The binder covered a stretch of β-sheet and its bordering loops on a putative phosphohydrolase from Bacillaceae. The strands offered aliphatic and aromatic side chains, while the loops added a hydrophobic patch and a polar rim rich in lysine and asparagine. All structures and binding outcomes described here were predicted by computer, and none was measured in an experiment.

Target sequence: MERVDVVYSFAEENNILMVKNKKNQSWTLPGGKVEAGESLTEAAAREMKEETGYGIQPLDILAVNEAVISSEHVYFIVFRARITDRPDAITFDENIVEAKWVPLHEADRLLSVFHPNGIMHWLNREGAEYHHEGKK

Starting design, a helical minibinder of 87 residues: GIVLPDPVREMVRNGVRIVGDELEASGDGDPALIAAALSVDSLTDDELVALLDRLGEIPDVRSDVEFLMTAMVVQGVIREQEAAARQ

Predicted starting complex, target first:
Amino acid sequence: MERVDVVYSFAEENNILMVKNKKNQSWTLPGGKVEAGESLTEAAAREMKEETGYGIQPLDILAVNEAVISSEHVYFIVFRARITDRPDAITFDENIVEAKWVPLHEADRLLSVFHPNGIMHWLNREGAEYHHEGKK
Amino acid sequence: GIVLPDPVREMVRNGVRIVGDELEASGDGDPALIAAALSVDSLTDDELVALLDRLGEIPDVRSDVEFLMTAMVVQGVIREQEAAARQ
Repeated sequence: MERVDVVYSFAEENNILMVKNKKNQSWTLPGGKVEAGESLTEAAAREMKEETGYGIQPLDILAVNEAVISSEHVYFIVFRARITDRPDAITFDENIVEAKWVPLHEADRLLSVFHPNGIMHWLNREGAEYHHEGKK
Repeated sequence: GIVLPDPVREMVRNGVRIVGDELEASGDGDPALIAAALSVDSLTDDELVALLDRLGEIPDVRSDVEFLMTAMVVQGVIREQEAAARQ
């Protein structure tokens, strides 16, 4: 059974930065698969840059969903993210139809298929600490 | 039977449609599977879930993050429905 890690970034500045995915036409947080050799936070920052042009510092972990899908053991991990670099204009990679800052209540509704307990509590509670302990 | 919430059903339909188009264009898929995927609007929720499982058996399909996310959402719905039935 192979392990797949998928990371997403919750970047909030009054509104929530979100992307519409080409393949399933769903609105999600920016994110994607962790590639070989990447830490979770390196993947989160890379995906944000590719999908929106924004630079981020990933912070605490807000949610983890675990599933076994066919032969894949999958972890879906959401990081709180602080914006560190802003593009002149939002840019998209080929897998993204649209990227925009979405009002909080609309983002909560759009994300409810993934997070049925809602996302509002992410704004006023600390998540779990994340530490990258390095490689040998 | 399985009952998908409307937003989840639509997410599954969208994902299956796109996979069906990709398989048809490649020419490599099981014709019956492709035909089912291209006819998603006529499928019951039970049939949609079964089709999603069948599509997940294809390595190129299940390697896609949007597919994995769709499958995870569906598994969550089924798990909650089963838990409710036990109560």

The first design changed binder Leu68 to Gly. The leucine, in helix 5, had rested against target Ile69, Val74 and Phe76. By the model, this design was far less likely to bind than the start, and it could not be placed reliably on the target. Removing the side chain probably left a hole over the sheet, and glycine may also have loosened the helix.

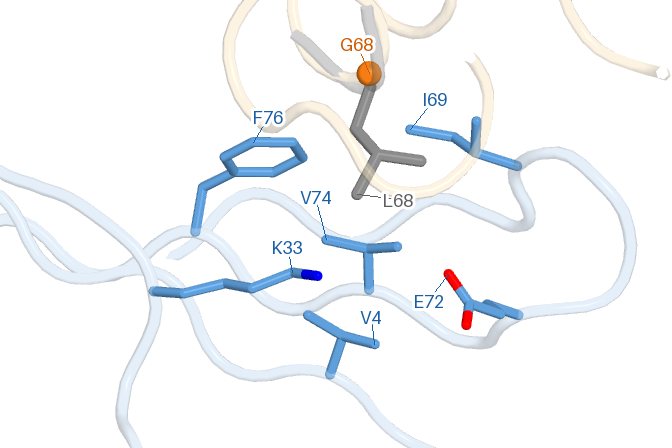
Binder Leu68 (gray) to Gly (orange), with target residues including Ile69, Val74 and Phe76 in blue. Here and below, any dashes link polar atoms that lie close in one sampled model; the description keeps to bonds found in a majority of the models.

Binder Ala32, in helix 2, had no lasting contact with the target and was changed to Asp. The calculation was essentially indifferent, so the start remained the best design so far. The aspartate found no steady partner either, presumably because it lay away from the interface.

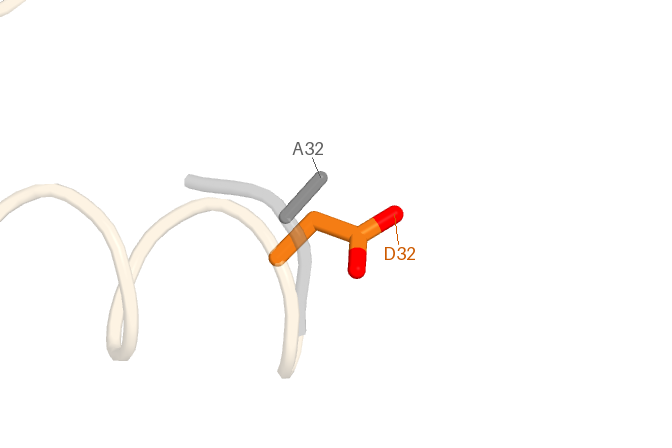
Binder Ala32 to Asp, with no target residue near enough to be drawn.

In helix 5, binder Ala71 to Trp replaced a small side chain that touched target Ile69. The change was computed to be unfavorable. The tryptophan spread over target Ala67, Val68 and Ile69, but hydrogen bonds were lost from binder Gln75 to the target Val68 backbone and from the binder Gly56 backbone to target Ser70. The ring seemed to have displaced its neighbors to make room.

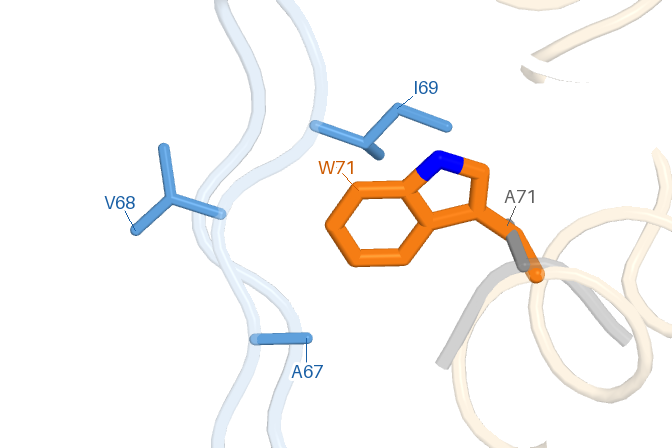
Binder Ala71 to Trp, beside target Ala67, Val68 and Ile69.

The next design combined Glu66 to His with Thr70 to Arg in binder helix 5. The glutamate had lain against target Asn21, Lys23 and Asn24, and the threonine had hydrogen-bonded to Asn24. By the model, it was about as likely to bind as the start and was not kept. His66 hydrogen-bonded to target Asn21 and Asn24, Arg70 only grazed Asn24, and binder Asp64 lost its salt bridge to target Lys23. Gains and losses may have canceled.

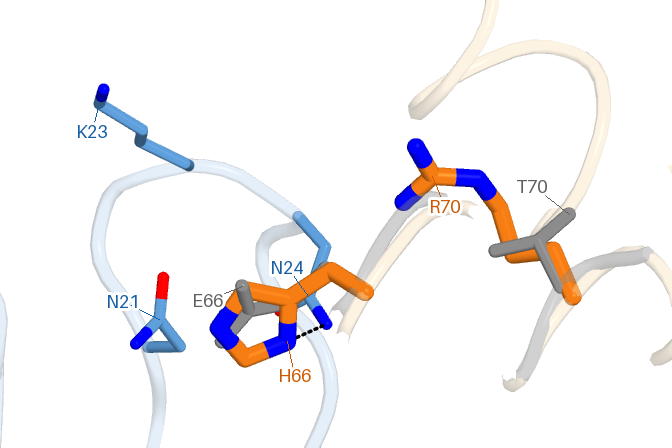
Binder Glu66 to His and Thr70 to Arg, with target Asn21, Lys23 and Asn24.

Binder Leu68, seated on target Ile69, Val74 and Phe76, was then changed to Ile. The calculation disfavored this. The isoleucine still met target Val74 and Phe76 but no longer Ile69. It is as large as leucine but branches nearer the backbone, which probably suited both the site and the helix less well.

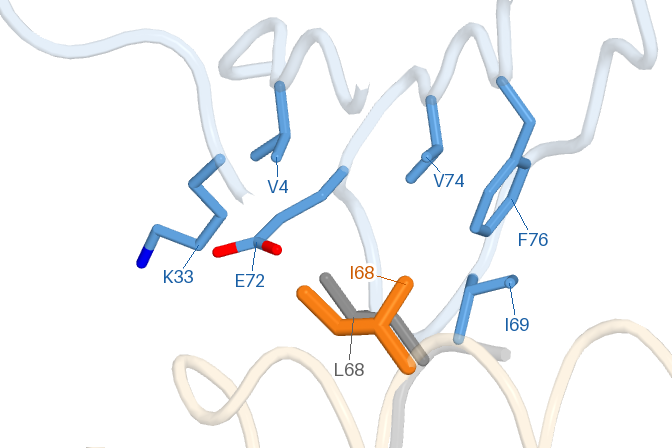
Binder Leu68 to Ile, near target Ile69, Val74 and Phe76.

Another design paired Met11 to Leu in binder helix 1 with Met69 to Trp in helix 5. Both methionines had touched target Phe114, and Met69 had also reached target Tyr8 and Phe76. The pair was computed to be strongly unfavorable, and no dependable arrangement of the complex emerged. Crowding by the tryptophan or a poor fit of the branched leucine was plausible, but the two effects could not be separated.

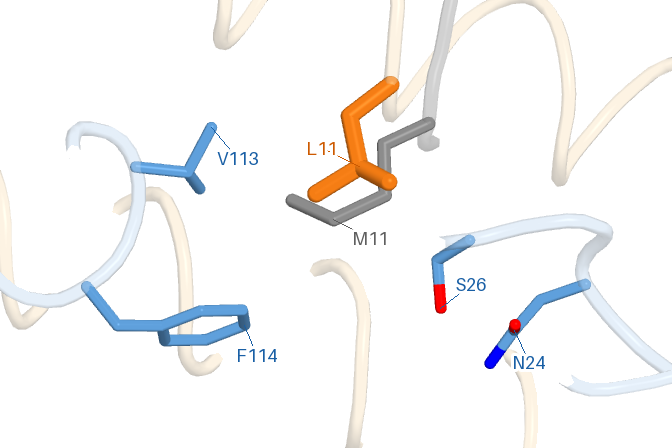
Binder Met11 to Leu, with target Asn24, Ser26, Val113 and Phe114.

Binder Ser63 in helix 4, whose backbone hydrogen-bonded to target Lys33, was changed to Arg. This made the design far less likely to bind, by the model. Its position on the target was too uncertain to assign contacts. A long, positive side chain may have clashed with the target or been repelled by the lysine.

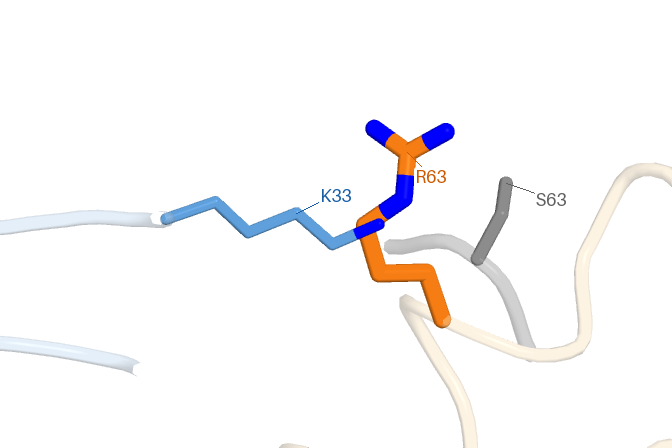
Binder Ser63 to Arg, overlaid on the earlier design's pose, next to target Lys33.

Binder Leu68 to Val shortened the side chain that met target Ile69, Val74 and Phe76. The calculation heavily disfavored it relative to the start. Of those partners, the valine retained only Val74, suggesting that hydrophobic character was not enough without the reach to cover the sheet.

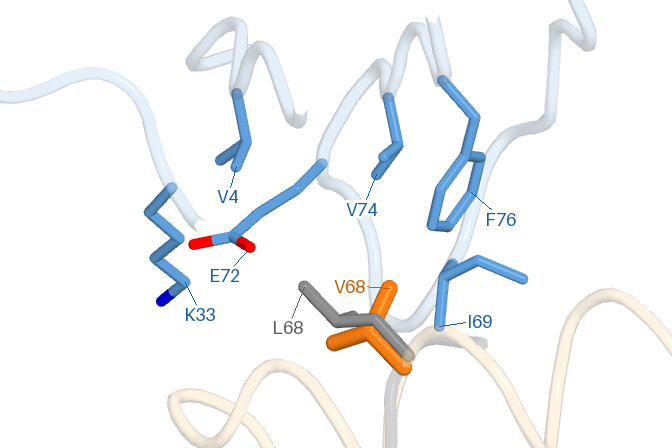
Binder Leu68 to Val, facing target Ile69, Val74 and Phe76.

Binder Leu68 to His put a polar ring in place of the same contact with target Ile69, Val74 and Phe76. It was computed to be roughly neutral, and leucine stayed. The histidine lay against target Val4, Val74 and Phe76 and hydrogen-bonded to target Glu72, which lost its salt bridge to binder Arg62. Like leucine, histidine branches farther from the backbone than valine or isoleucine, so shape appeared to matter more here than hydrophobicity alone.

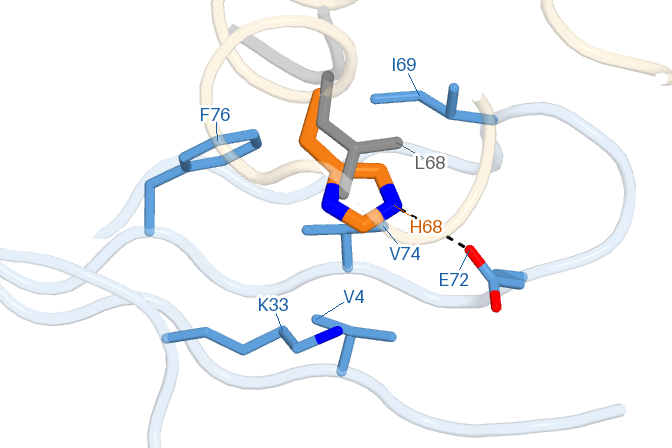
Binder Leu68 to His, among target Val4, Glu72, Val74 and Phe76.

At the beginning of helix 5, binder Val65 touched target Val6 and was changed to Trp. By the model, binding became less likely. The tryptophan kept that contact and added target Tyr8, Gly31, Gly32 and Lys33, while the binder Gly56 backbone lost its hydrogen bond to target Ser70. The wider contact may have come at the cost of a strained fit.

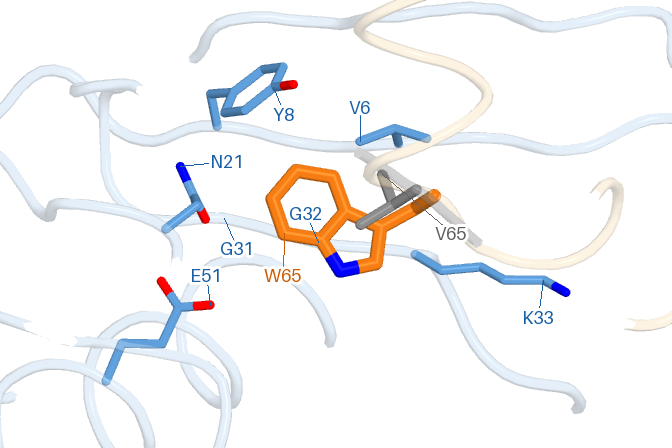
Binder Val65 to Trp, with target Val6, Tyr8, Gly31, Gly32 and Lys33.

Binder Met11, which leaned on target Phe114, was next changed to Asp. The design was strongly disfavored by the calculation and had no well-defined placement on the target. A short, charged side chain would be costly to strip of water against a phenyl ring, which suggested that this helix 1 position needed a nonpolar residue.

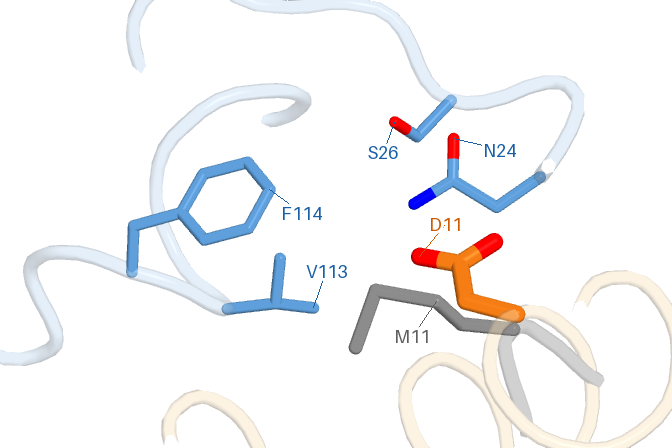
Binder Met11 to Asp, overlaid on the earlier design's pose, near target Val113 and Phe114.

Binder Thr70 to Val exchanged the hydroxyl of a residue hydrogen-bonded to target Asn24 for a methyl group. The computed effect was negligible, and the start was still the best design so far. The valine stayed against Asn24 without the hydrogen bond, so that bond probably contributed little.

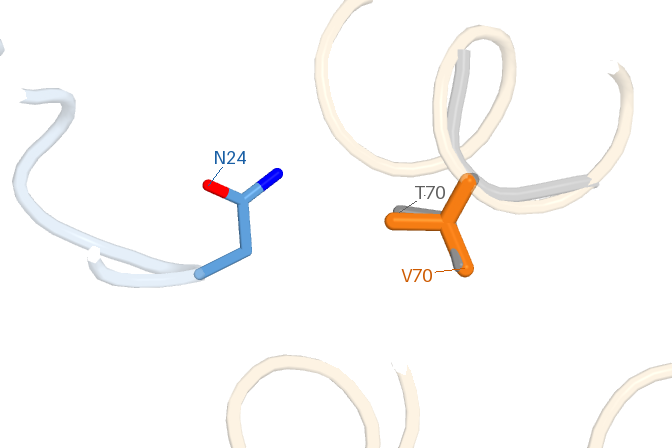
Binder Thr70 to Val, beside target Asn24.

Farther along helix 5, binder Met72 to Trp replaced a side chain lying over target Asn65, Ala67 and Phe76. The calculation favored the change, and this became the best design so far. The tryptophan kept target Asn65 and Phe76, gave up Ala67 and reached Phe114. Its broad, rigid ring probably filled the space between the phenylalanines of the sheet and the loop better than methionine had.

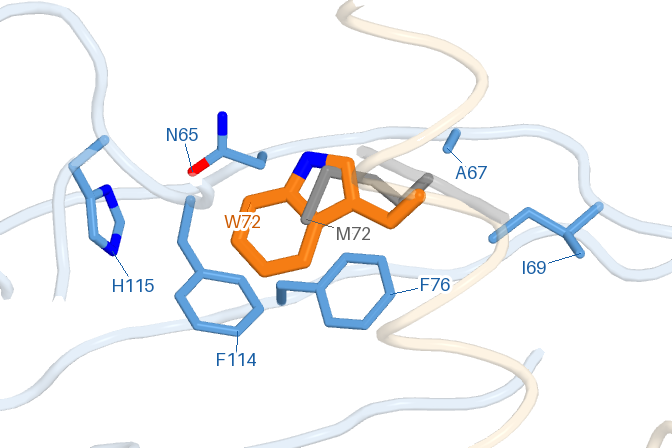
Binder Met72 to Trp, with target Asn65, Ala67, Phe76 and Phe114.

With Trp72 carried forward, binder Leu68 was again changed to Val. In this background the leucine's steady partner was target Ile69. The result was less likely to bind, by the model, than the best design so far. The valine touched target Val74 and Phe76 instead, and binder Arg62 lost both its packing and its salt bridge with target Glu72. A short side chain branched near the backbone again appeared to fit poorly.

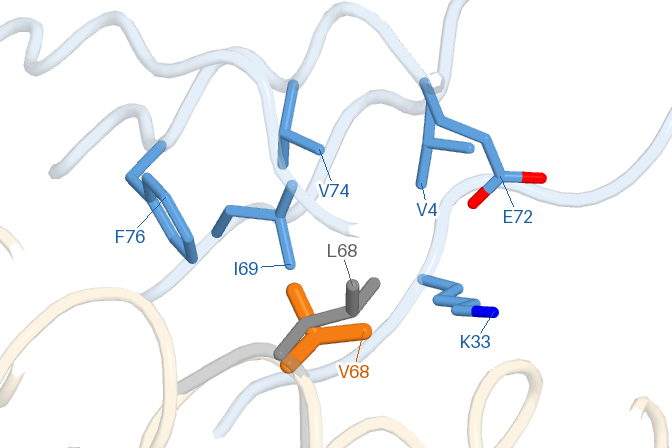
Binder Leu68 to Val, near target Ile69, Glu72, Val74 and Phe76.

Binder Glu66 to Arg reversed a charge in the Trp72 design. The glutamate had contacted target Asn21, Lys23 and Asn24, hydrogen-bonding to the backbone of the latter two. This was computed to be unfavorable. The arginine formed a hydrogen bond to target Asn21 and a salt bridge to target Glu51, but the bonds to the loop backbone were gone. Glutamate and the previously tolerated histidine can both accept hydrogen bonds, an ability that the arginine side chain lacks and this loop may prefer.

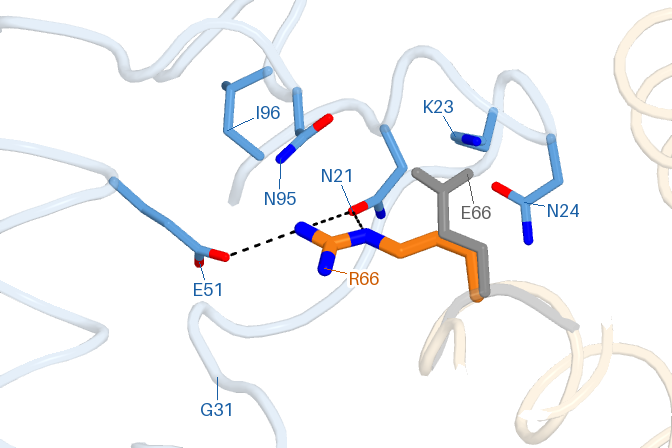
Binder Glu66 to Arg, with target Asn21, Lys23, Asn24 and Glu51.

In helix 1, binder Ile18 sat against target Lys23 and was changed to Tyr. By the model, the design was more likely to bind, so Tyr18 joined Trp72 in the best design so far. The tyrosine stayed on Lys23, and binder Asp64 now also packed against that lysine, although binder Glu22 lost its salt bridge to it. A flat ring may have supported the lysine's long carbon chain better.

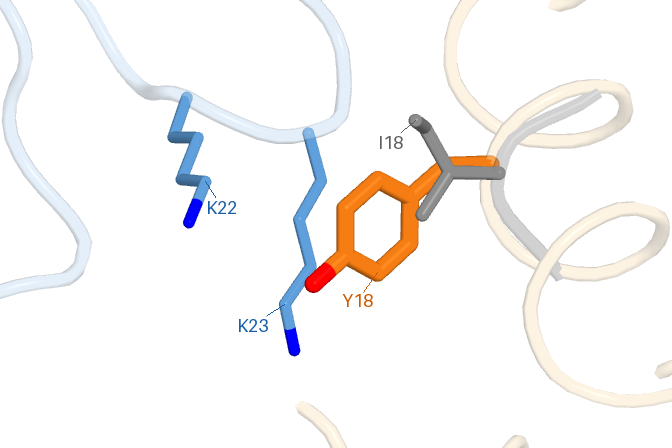
Binder Ile18 to Tyr, alongside target Lys22 and Lys23.

On that background, Gly15 to Phe in binder helix 1 was combined with Met69 to Glu in helix 5. The glycine had only brushed target Lys23 and Asn24, while the methionine had rested on target Tyr8 and Phe114. The pair was favored by the calculation, and both changes were kept. Phe15 settled against target Lys23 and Asn24, and Glu69 retained the methionine's partners while hydrogen-bonding to target Tyr8. Binder Tyr18 also reached target Lys22, and binder Trp72 reached target Tyr8. The gain could have come from fuller coverage of the loop, from the new hydrogen bond, or from both.

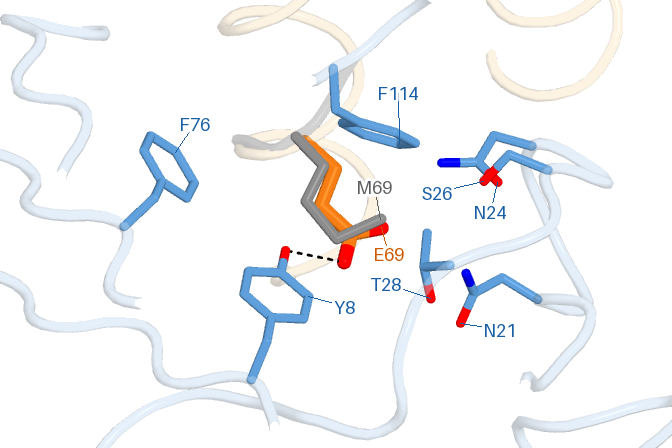
Binder Met69 to Glu, with target Tyr8, Phe76 and Phe114.

That design was the best overall and, by the model, far more likely to bind than the start. It carried Gly15 to Phe, Ile18 to Tyr, Met69 to Glu and Met72 to Trp, and its interface was predicted with confidence.

Final sequence: GIVLPDPVREMVRNFVRYVGDELEASGDGDPALIAAALSVDSLTDDELVALLDRLGEIPDVRSDVEFLETAWVVQGVIREQEAAARQ

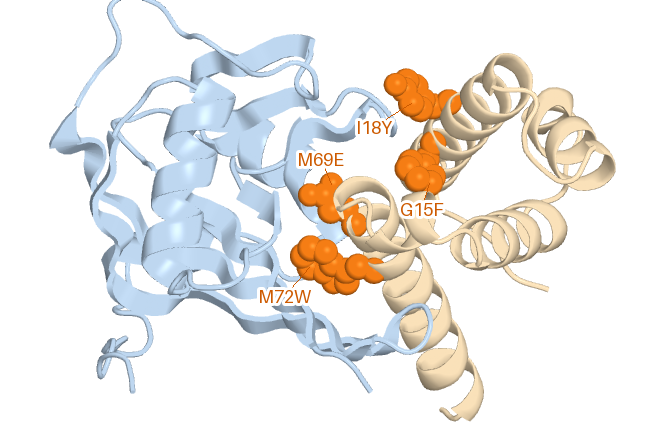
The final complex, with the target in pale blue, the binder in pale orange and the side chains that differ from the start as orange spheres.

For this target, the predictions favored a binder with helix 5 fitted closely to the sheet and helix 1 covering the neighboring loops. On helix 5, they favored tryptophan at 72, spanning target Phe76 and Phe114, and leucine at 68, where histidine did about as well. Position 66 appeared to want a hydrogen-bond acceptor such as glutamate, whereas 70 accepted either threonine or valine. On helix 1, the predictions favored methionine at 11 against target Phe114 and tyrosine at 18 against target Lys23. Binder Phe15 and Glu69 were supported only as a pair.

The calculations argued against glycine or β-branched residues at binder position 68, aspartate at 11, arginine at 63 or 66, and Leu11 combined with Trp69. They also disfavored tryptophan at 65 or 71, even though it touched more of the target, and preferred the smaller valine and alanine at those positions.